Heavy-chain mutations in an antibody Fv against the Obg OCT domain

The target is the OCT domain of the GTPase Obg from Corynebacterium melassecola.

Target sequence: VVHRTKGQFQIKPDPEVQGGFIITGEKPERWILQTDFENDEAVGYLADRLSKLGIEDGLRKAGAHVGANVTIGGISFEWEP

Starting Fv, numbered sequentially along each chain: VH: QVQLQESGPGLVKPSETLSLTCTVSGFLVGSYNNHWVRQAPGKGLEWLGVIAPRGFWYYNTPFTSRLTISVDTSKNQFSLKLSSVTAADTAVYYCARSASKALDHWGQGTLVTVSS VL: EIVLTQSPDFQSVTPKEKVTITCRASQSVGSYLHWYQQKPDQSPKLLIKHASDLDSGIPSRFSGSGSGTDFTLTINSLEAEDAATYYCQQSNDLPTTFGQGTKLEIK

Structure prediction before any mutation:
């Protein structure tokens, strides 16, 4: 575990992806799995909620670089701070 | 109007990387969820993974360490790379698009044989 | 992951008769259950989406029903061209999964 914020989520290195991270937690996992990725507004809303939860700060503190592979609920993306 | 077409080598040696491209027309590849599905000879359909708009993807659990799906919006294509193949990876590979979570358009499929 | 179990695995049927194929999910998938037809040497073709919505161009002899865990594909008055393998697929959860398939042959 690289980063925690009051039990809302955890950030840890991805054992399968060098320089990548896995984020776990009820909220971020539920939010990403409920997102319709064909809808730009929904994706923007997801990004805002993850940022407000502290995911962006957590990744920075964990040492993530621009373009780092991030996985939440099995769904992956490249991080852009 | 909507069409998907797989292309790539039909024969791949064990331990090498299987590489396929899906060329799409009638829609922008970056605006829909795009999937890879395979079918071993005489067997059922096996879902491999999806790449979604805005650079999100999900790979089926058995393939998370070997599979890469990527998009080239300038060519209206998405691709599959499956590393370290064995004979068990011999299958017909399909690309498909989903709309409203149903796979509404499929490519014709391309057989890839893994053999020495 | 959600397992879909189809019944039967295989059925030999007489033209013009009614055929029923079932799909049972290991946990609820709501209405995110879809049916595909695959004829020999062809790619799968979407028949029914969201449990009961006929896809464009699909003959009205095909229908789907169910929600949650129990789903049915019905072919009223089977035609020779309906000889194929049929798959259900759930898209409620990732990874999306397929049933094992039901092969229909014409007697």
């Amino acid at each position: 575990v690289v980063h925690r914020t009051k039990g809302q989520f955890q950030i840890k290195p991805d054992p399968e992806v060098q320089g990548g991270f896995i984020i776990t937690g009820e909220k971020p996992e539920r939010w990403i799995l409920q997102t319709d990725f064909e809808n730009d507004e929904a994706v923007g809303y997801l990004a805002d909620r993850l940022s407000k939860l502290g995911i962006e700060d957590g990744l920075r503190k964990a040492g993530a670089h621009v373009g780092a592979n991030v996985t939440i609920g099995g769904i992956s993306f490249e991080w852009e701070p | 109007q909507v069409q998907l077409q797989e292309s790539g080598p039909g024969l791949v040696k064990p331990s090498e990387t299987l590489s396929l491209t899906c060329t799409v027309s009638g829609f922008l590849v970056g605006s829909y969820n795009n999937h890879w599905v395979r079918q071993a000879p005489g067997k059922g359909l096996e879902w491999l993974g999806v790449i979604a708009p805005r650079g999100f993807w999900y790979y089926n659990t058995p393939f998370t360490s070997r599979l890469t799906i990527s998009v080239d919006t300038s060519k209206n294509q998405f691709s599959l790379k499956l590393s370290s193949v064995t004979a068990a990876d011999t299958a017909v590979y399909y690309c498909a698009r989903s709309a409203s979570k149903a796979l509404d358009h499929w490519g014709q499929g391309t057989l890839v044989t893994v053999s020495s | 992951e959600i397992v879909l179990t189809q019944s039967p695995d295989f059925q030999s049927v007489t033209p013009k008769e009614k055929v029923t194929i079932t799909c049972r999910a290991s946990q609820s998938v709501g209405s995110y259950l879809h049916w595909y037809q695959q004829k020999p040497d062809q790619s799968p073709k979407l028949l029914i989406k969201h449990a009961s919505d006929l896809d464009s161009g699909i003959p009205s002899r095909f229908s789907g029903s169910g929600s949650g865990t129990d789903f049915t594909l019905t072919i009223n008055s089977l035609e020779a061209e309906d000889a194929a393998t049929y798959y259900c697929q759930q898209s409620n959860d990732l990874p999306t999964t397929f049933g094992q398939g039901t092969k229909l042959e014409i007697k």

All structures and binding effects described here are computed, not measured.

The first mutant is heavy-chain Y58W, and the predicted verdict is a greatly impaired binder relative to the start. Heavy-chain Y58, in CDR-H2, rests against target G74 and I75, where a loop meets a strand. With tryptophan there, the complex cannot be modelled reliably. The larger ring may fit poorly so close to the target backbone, though that is only an inference. The start remains the running best.

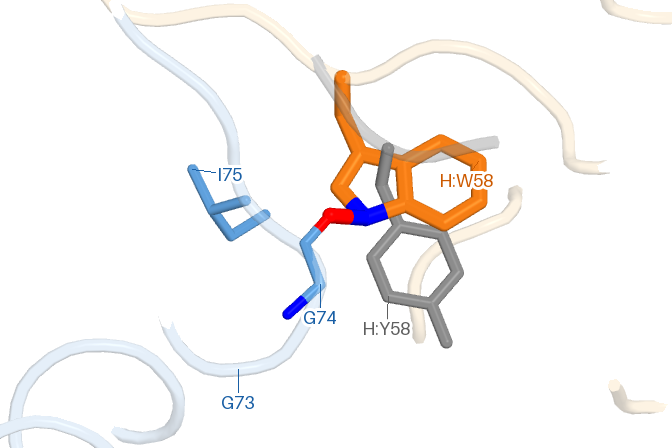
Heavy-chain Y58W, with the old side chain in gray, the new one in orange, and target G73, G74 and I75 in blue. Here and below, any dashes link polar atoms that lie close in one sampled model; the text counts only contacts that most of the models share.

Heavy-chain F56L is predicted to bind far more weakly than the running best. This CDR-H2 phenylalanine sits against a hydrophobic patch formed by target F37, I75 and F77, whereas the leucine mutant finds no convincing placement. Leucine is also hydrophobic, so the patch probably needs the reach or flat face of an aromatic ring.

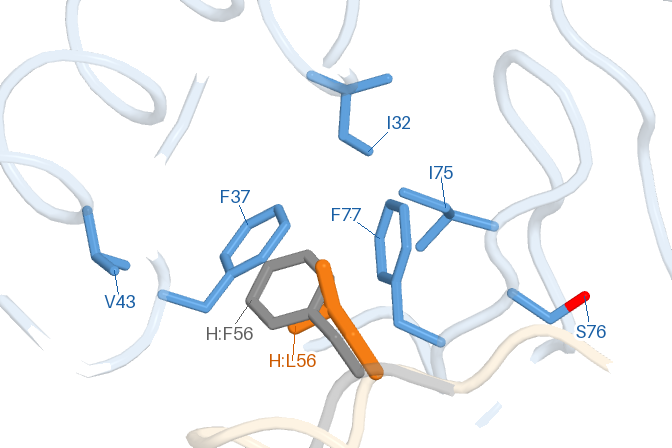
Heavy-chain F56L among target residues including F37, V43, I75 and F77.

Against the running best, heavy-chain N33Y likely loses on binding by a wide margin. The asparagine, in CDR-H1, only grazes target F37 and E38. Such light contact can look like room to grow, but the tyrosine mutant has no dependable bound structure, which suggests that the space is too small for a ring.

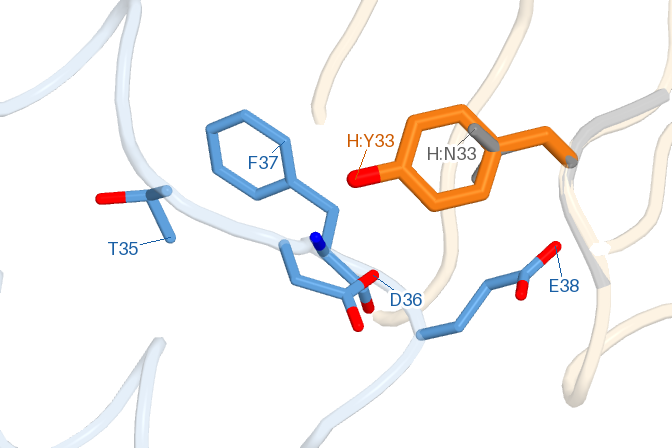
Heavy-chain N33Y laid onto the earlier design's pose, beside target D36, F37 and E38.

With heavy-chain P53L applied, predicted binding is greatly enhanced. The CDR-H2 proline touches target F37 and E38, while leucine lies further along, against E38, N39 and D40. Hydrogen bonds appear elsewhere too: heavy-chain N33 reaches the backbone of target F37, and in CDR-H3 both heavy-chain S98 and the backbone of S100 engage target E38. Heavy-chain A52, meanwhile, loses its packing against target F37. Replacing the rigid proline with a longer side chain may let the antibody settle more closely around this target loop. The mutant becomes the running best.

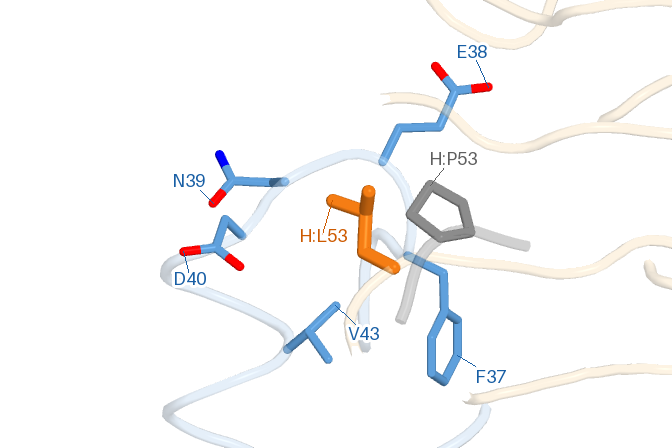
Heavy-chain P53L beside target F37, E38, N39, D40 and V43.

For heavy-chain A52F, the prediction is a large gain in binding. Alanine at this CDR-H2 position now hardly reaches target F37, but phenylalanine meets both F37 and I75, plausibly filling a gap over the hydrophobic patch. Heavy-chain T64 also gains a hydrogen bond to target E16, while heavy-chain N33 stops packing against target E38. The mutation is carried forward with P53L.

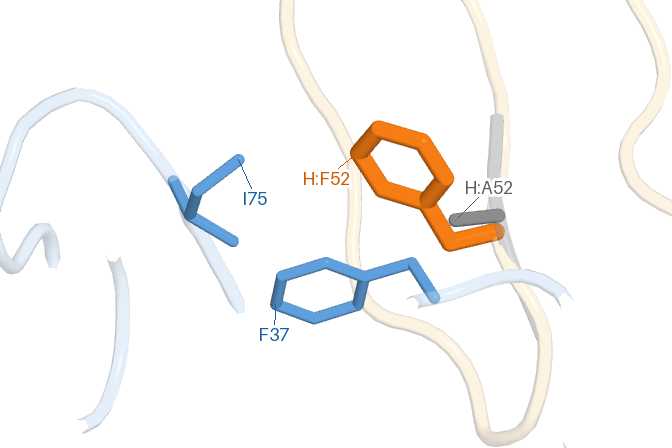
Heavy-chain A52F next to target F37 and I75.

The computed outcome of heavy-chain N33W is a strongly destabilized complex. The asparagine hydrogen-bonds to the backbone of target F37, and with tryptophan in its place no clear binding arrangement emerges. As with tyrosine, crowding is a reasonable explanation.

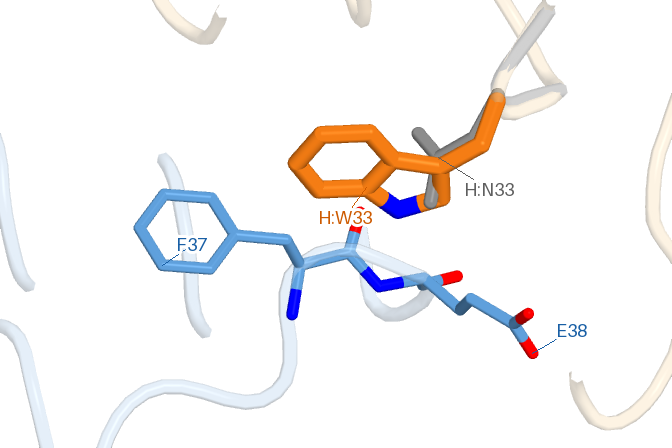
Heavy-chain N33W laid onto the earlier design's pose, near target F37 and E38.

For the heavy-chain N33A mutant, the predicted verdict is an improved binder. Alanine gives up the hydrogen bond to the target F37 backbone and instead nestles against target E38, while heavy-chain R54 loses contact with target G44. A polar group must shed water to enter an interface, and its hydrogen bond does not always repay that cost. A methyl group may also simply fit this tight spot better. N33A joins P53L and A52F in the running best.

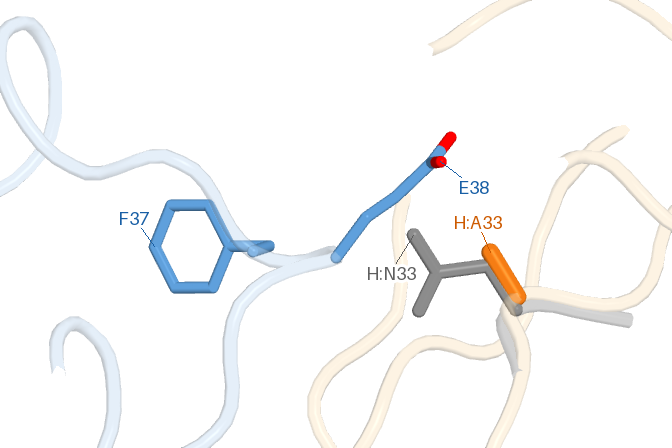
Heavy-chain N33A beside target F37 and E38.

Heavy-chain K101Y is expected to bind much more weakly than the running best. This CDR-H3 lysine hydrogen-bonds to target E38 through its backbone, and the mutant cannot be placed on the target with any certainty. Tyrosine has the same backbone atoms, so that contact alone does not explain the loss.

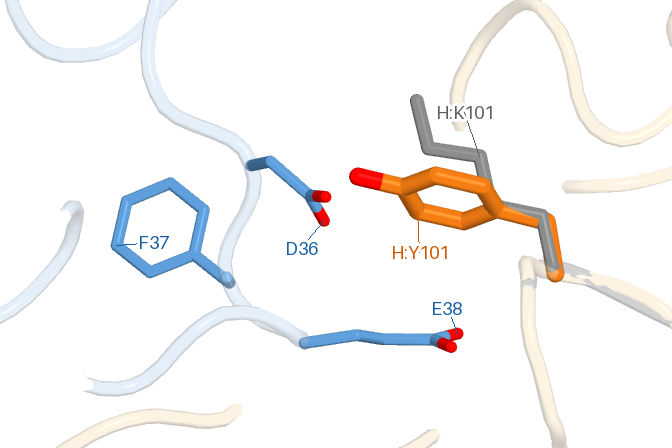
Heavy-chain K101Y laid onto the earlier design's pose, near target D36, F37 and E38.

Against the running best, heavy-chain L53I is predicted to tie on binding. Leucine contacts target E38, N39 and D40. Isoleucine keeps the last two and trades E38 for V43, and heavy-chain R54 adds a hydrogen bond to the backbone of target D40. The site appears to accept either shape of medium-sized aliphatic side chain. Leucine stays.

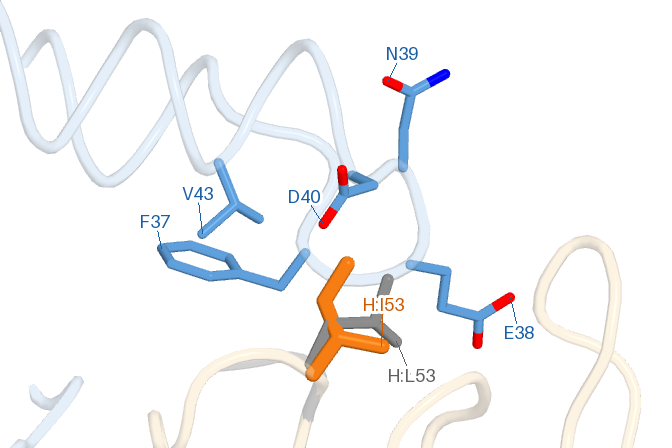
Heavy-chain L53I beside target F37, E38, N39, D40 and V43.

With heavy-chain G55F applied, modelled binding is sharply reduced. The CDR-H2 glycine only brushes target S76 and F77, and the mutant yields no trustworthy complex. Glycine allows backbone angles that other residues disfavor, so phenylalanine may distort the loop, or its ring may collide with the target strand.

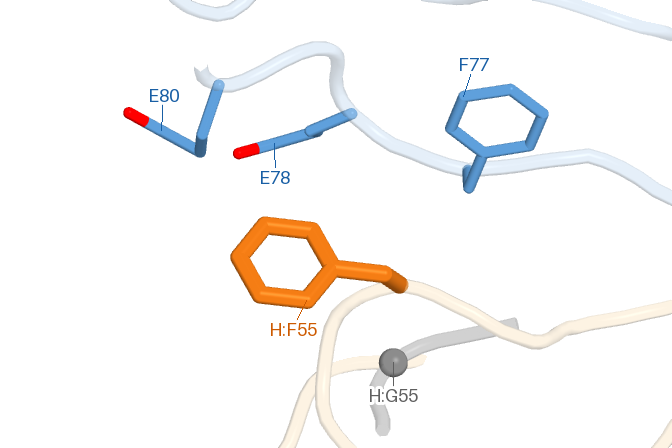
Heavy-chain G55F laid onto the earlier design's pose, near target F77, E78 and E80.

For heavy-chain R54Q, the prediction is a large drop in binding. The CDR-H2 arginine forms a salt bridge with target D40 and leans on V43, both in a helical part of the target. Glutamine holds no consistent contact with the target. It is shorter and uncharged, so the position probably depends on arginine's charge, its reach, or both.

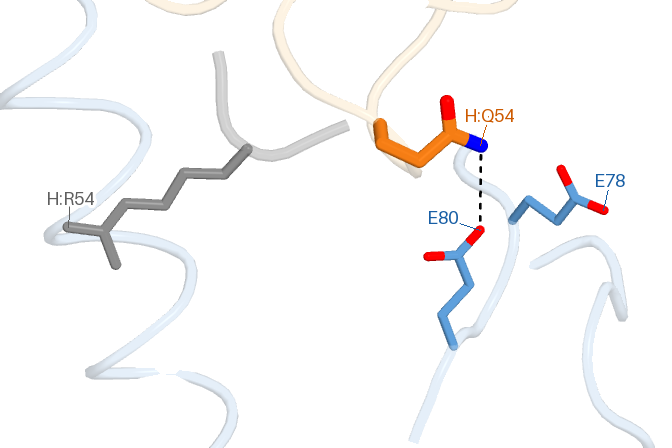
Heavy-chain R54Q, with the old binder laid onto the new pose and target E78 and E80 drawn.

The computed outcome of heavy-chain A33Y is a much less stable complex. Alanine fits against target E38, whereas tyrosine again leaves the binding mode unresolved. Aromatic residues at this position have now fared badly in three different backgrounds, which strengthens the case for a size limit.

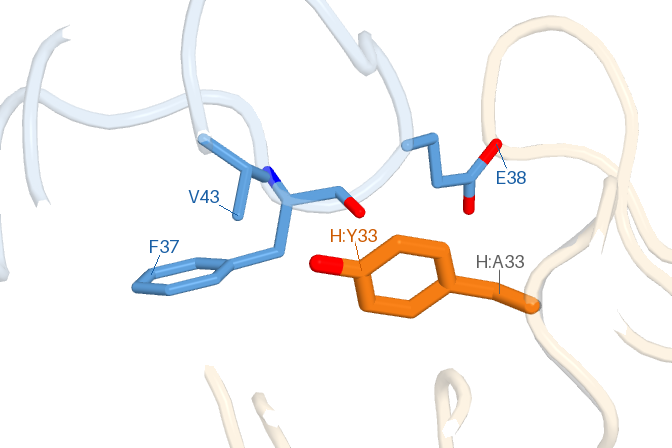
Heavy-chain A33Y laid onto the earlier design's pose, near target F37, E38 and V43.

The predicted verdict on heavy-chain F52L is a greatly impaired binder. Phenylalanine spans target F37 and I75, while leucine retains only F37. Alanine also falls short of target I75, so bridging the two residues is probably what makes the ring valuable.

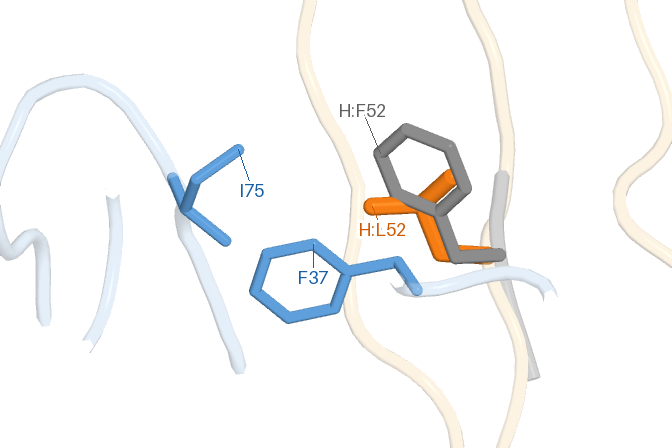
Heavy-chain F52L next to target F37 and I75.

Heavy-chain W57Y is computed to bind about as strongly as the running best. The CDR-H2 tryptophan lies across the target strand residues N69, S76, F77 and E78, and its backbone hydrogen-bonds to that of S76. Tyrosine preserves that bond and the packing on target S76 and F77, loses E78, and now hydrogen-bonds to N69. The new polar contact may offset the smaller ring surface. Tryptophan is retained.

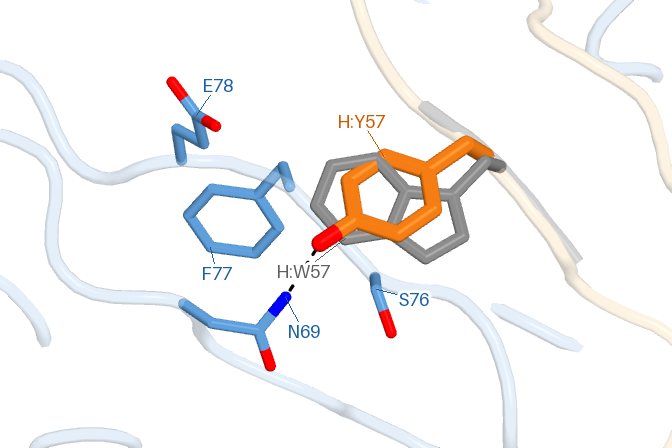
Heavy-chain W57Y beside target N69, S76, F77 and E78.

Against the running best, heavy-chain F56Y comes out about level in predicted binding. Both rings contact target F37, V43, L46, I75 and F77, and the added hydroxyl brings no evident benefit. Together with the earlier leucine mutant, this points to the aromatic ring as the feature that matters. Phenylalanine stays.

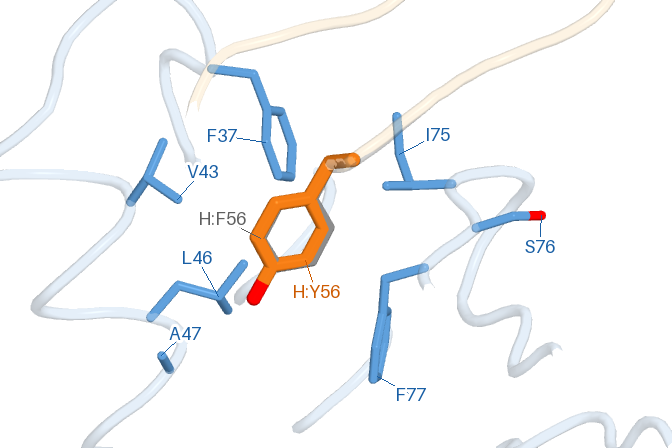
Heavy-chain F56Y among target residues including F37, V43, L46, I75 and F77.

The best design overall carries heavy-chain N33A + A52F + P53L and is predicted to bind far better than the start, with a confidently modelled interface.

Final sequence: VH: QVQLQESGPGLVKPSETLSLTCTVSGFLVGSYANHWVRQAPGKGLEWLGVIFLRGFWYYNTPFTSRLTISVDTSKNQFSLKLSSVTAADTAVYYCARSASKALDHWGQGTLVTVSS VL: EIVLTQSPDFQSVTPKEKVTITCRASQSVGSYLHWYQQKPDQSPKLLIKHASDLDSGIPSRFSGSGSGTDFTLTINSLEAEDAATYYCQQSNDLPTTFGQGTKLEIK

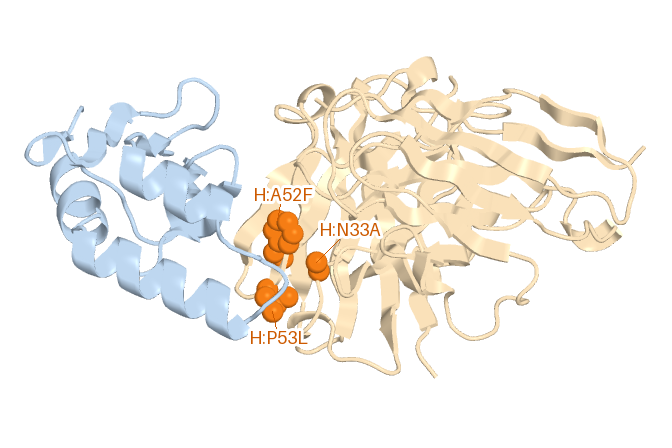
The whole final complex, with the target in pale blue, the binder in pale orange, and the side chains of heavy-chain N33A + A52F + P53L as orange spheres.

For this target, the predictions favor an interface carried mainly by CDR-H2. Aromatic rings cover the hydrophobic patch around target F37, I75 and F77, with phenylalanine at heavy-chain 52 and phenylalanine or tyrosine at 56. Heavy-chain 57 takes tryptophan or tyrosine and pairs its backbone with target S76, while heavy-chain 58 prefers tyrosine. Near target D40, the favored residues are leucine or isoleucine at heavy-chain 53 and a salt-bridging arginine at 54. Target E38 is met by a small alanine at heavy-chain 33 and by hydrogen bonds from heavy-chain S98 and the backbones of S100 and K101.

The heavy-chain changes that the predictions disfavor are leucine in place of the rings at 52 and 56, glutamine at 54, tryptophan at 58, and bulky aromatic side chains at 33, 55 or 101.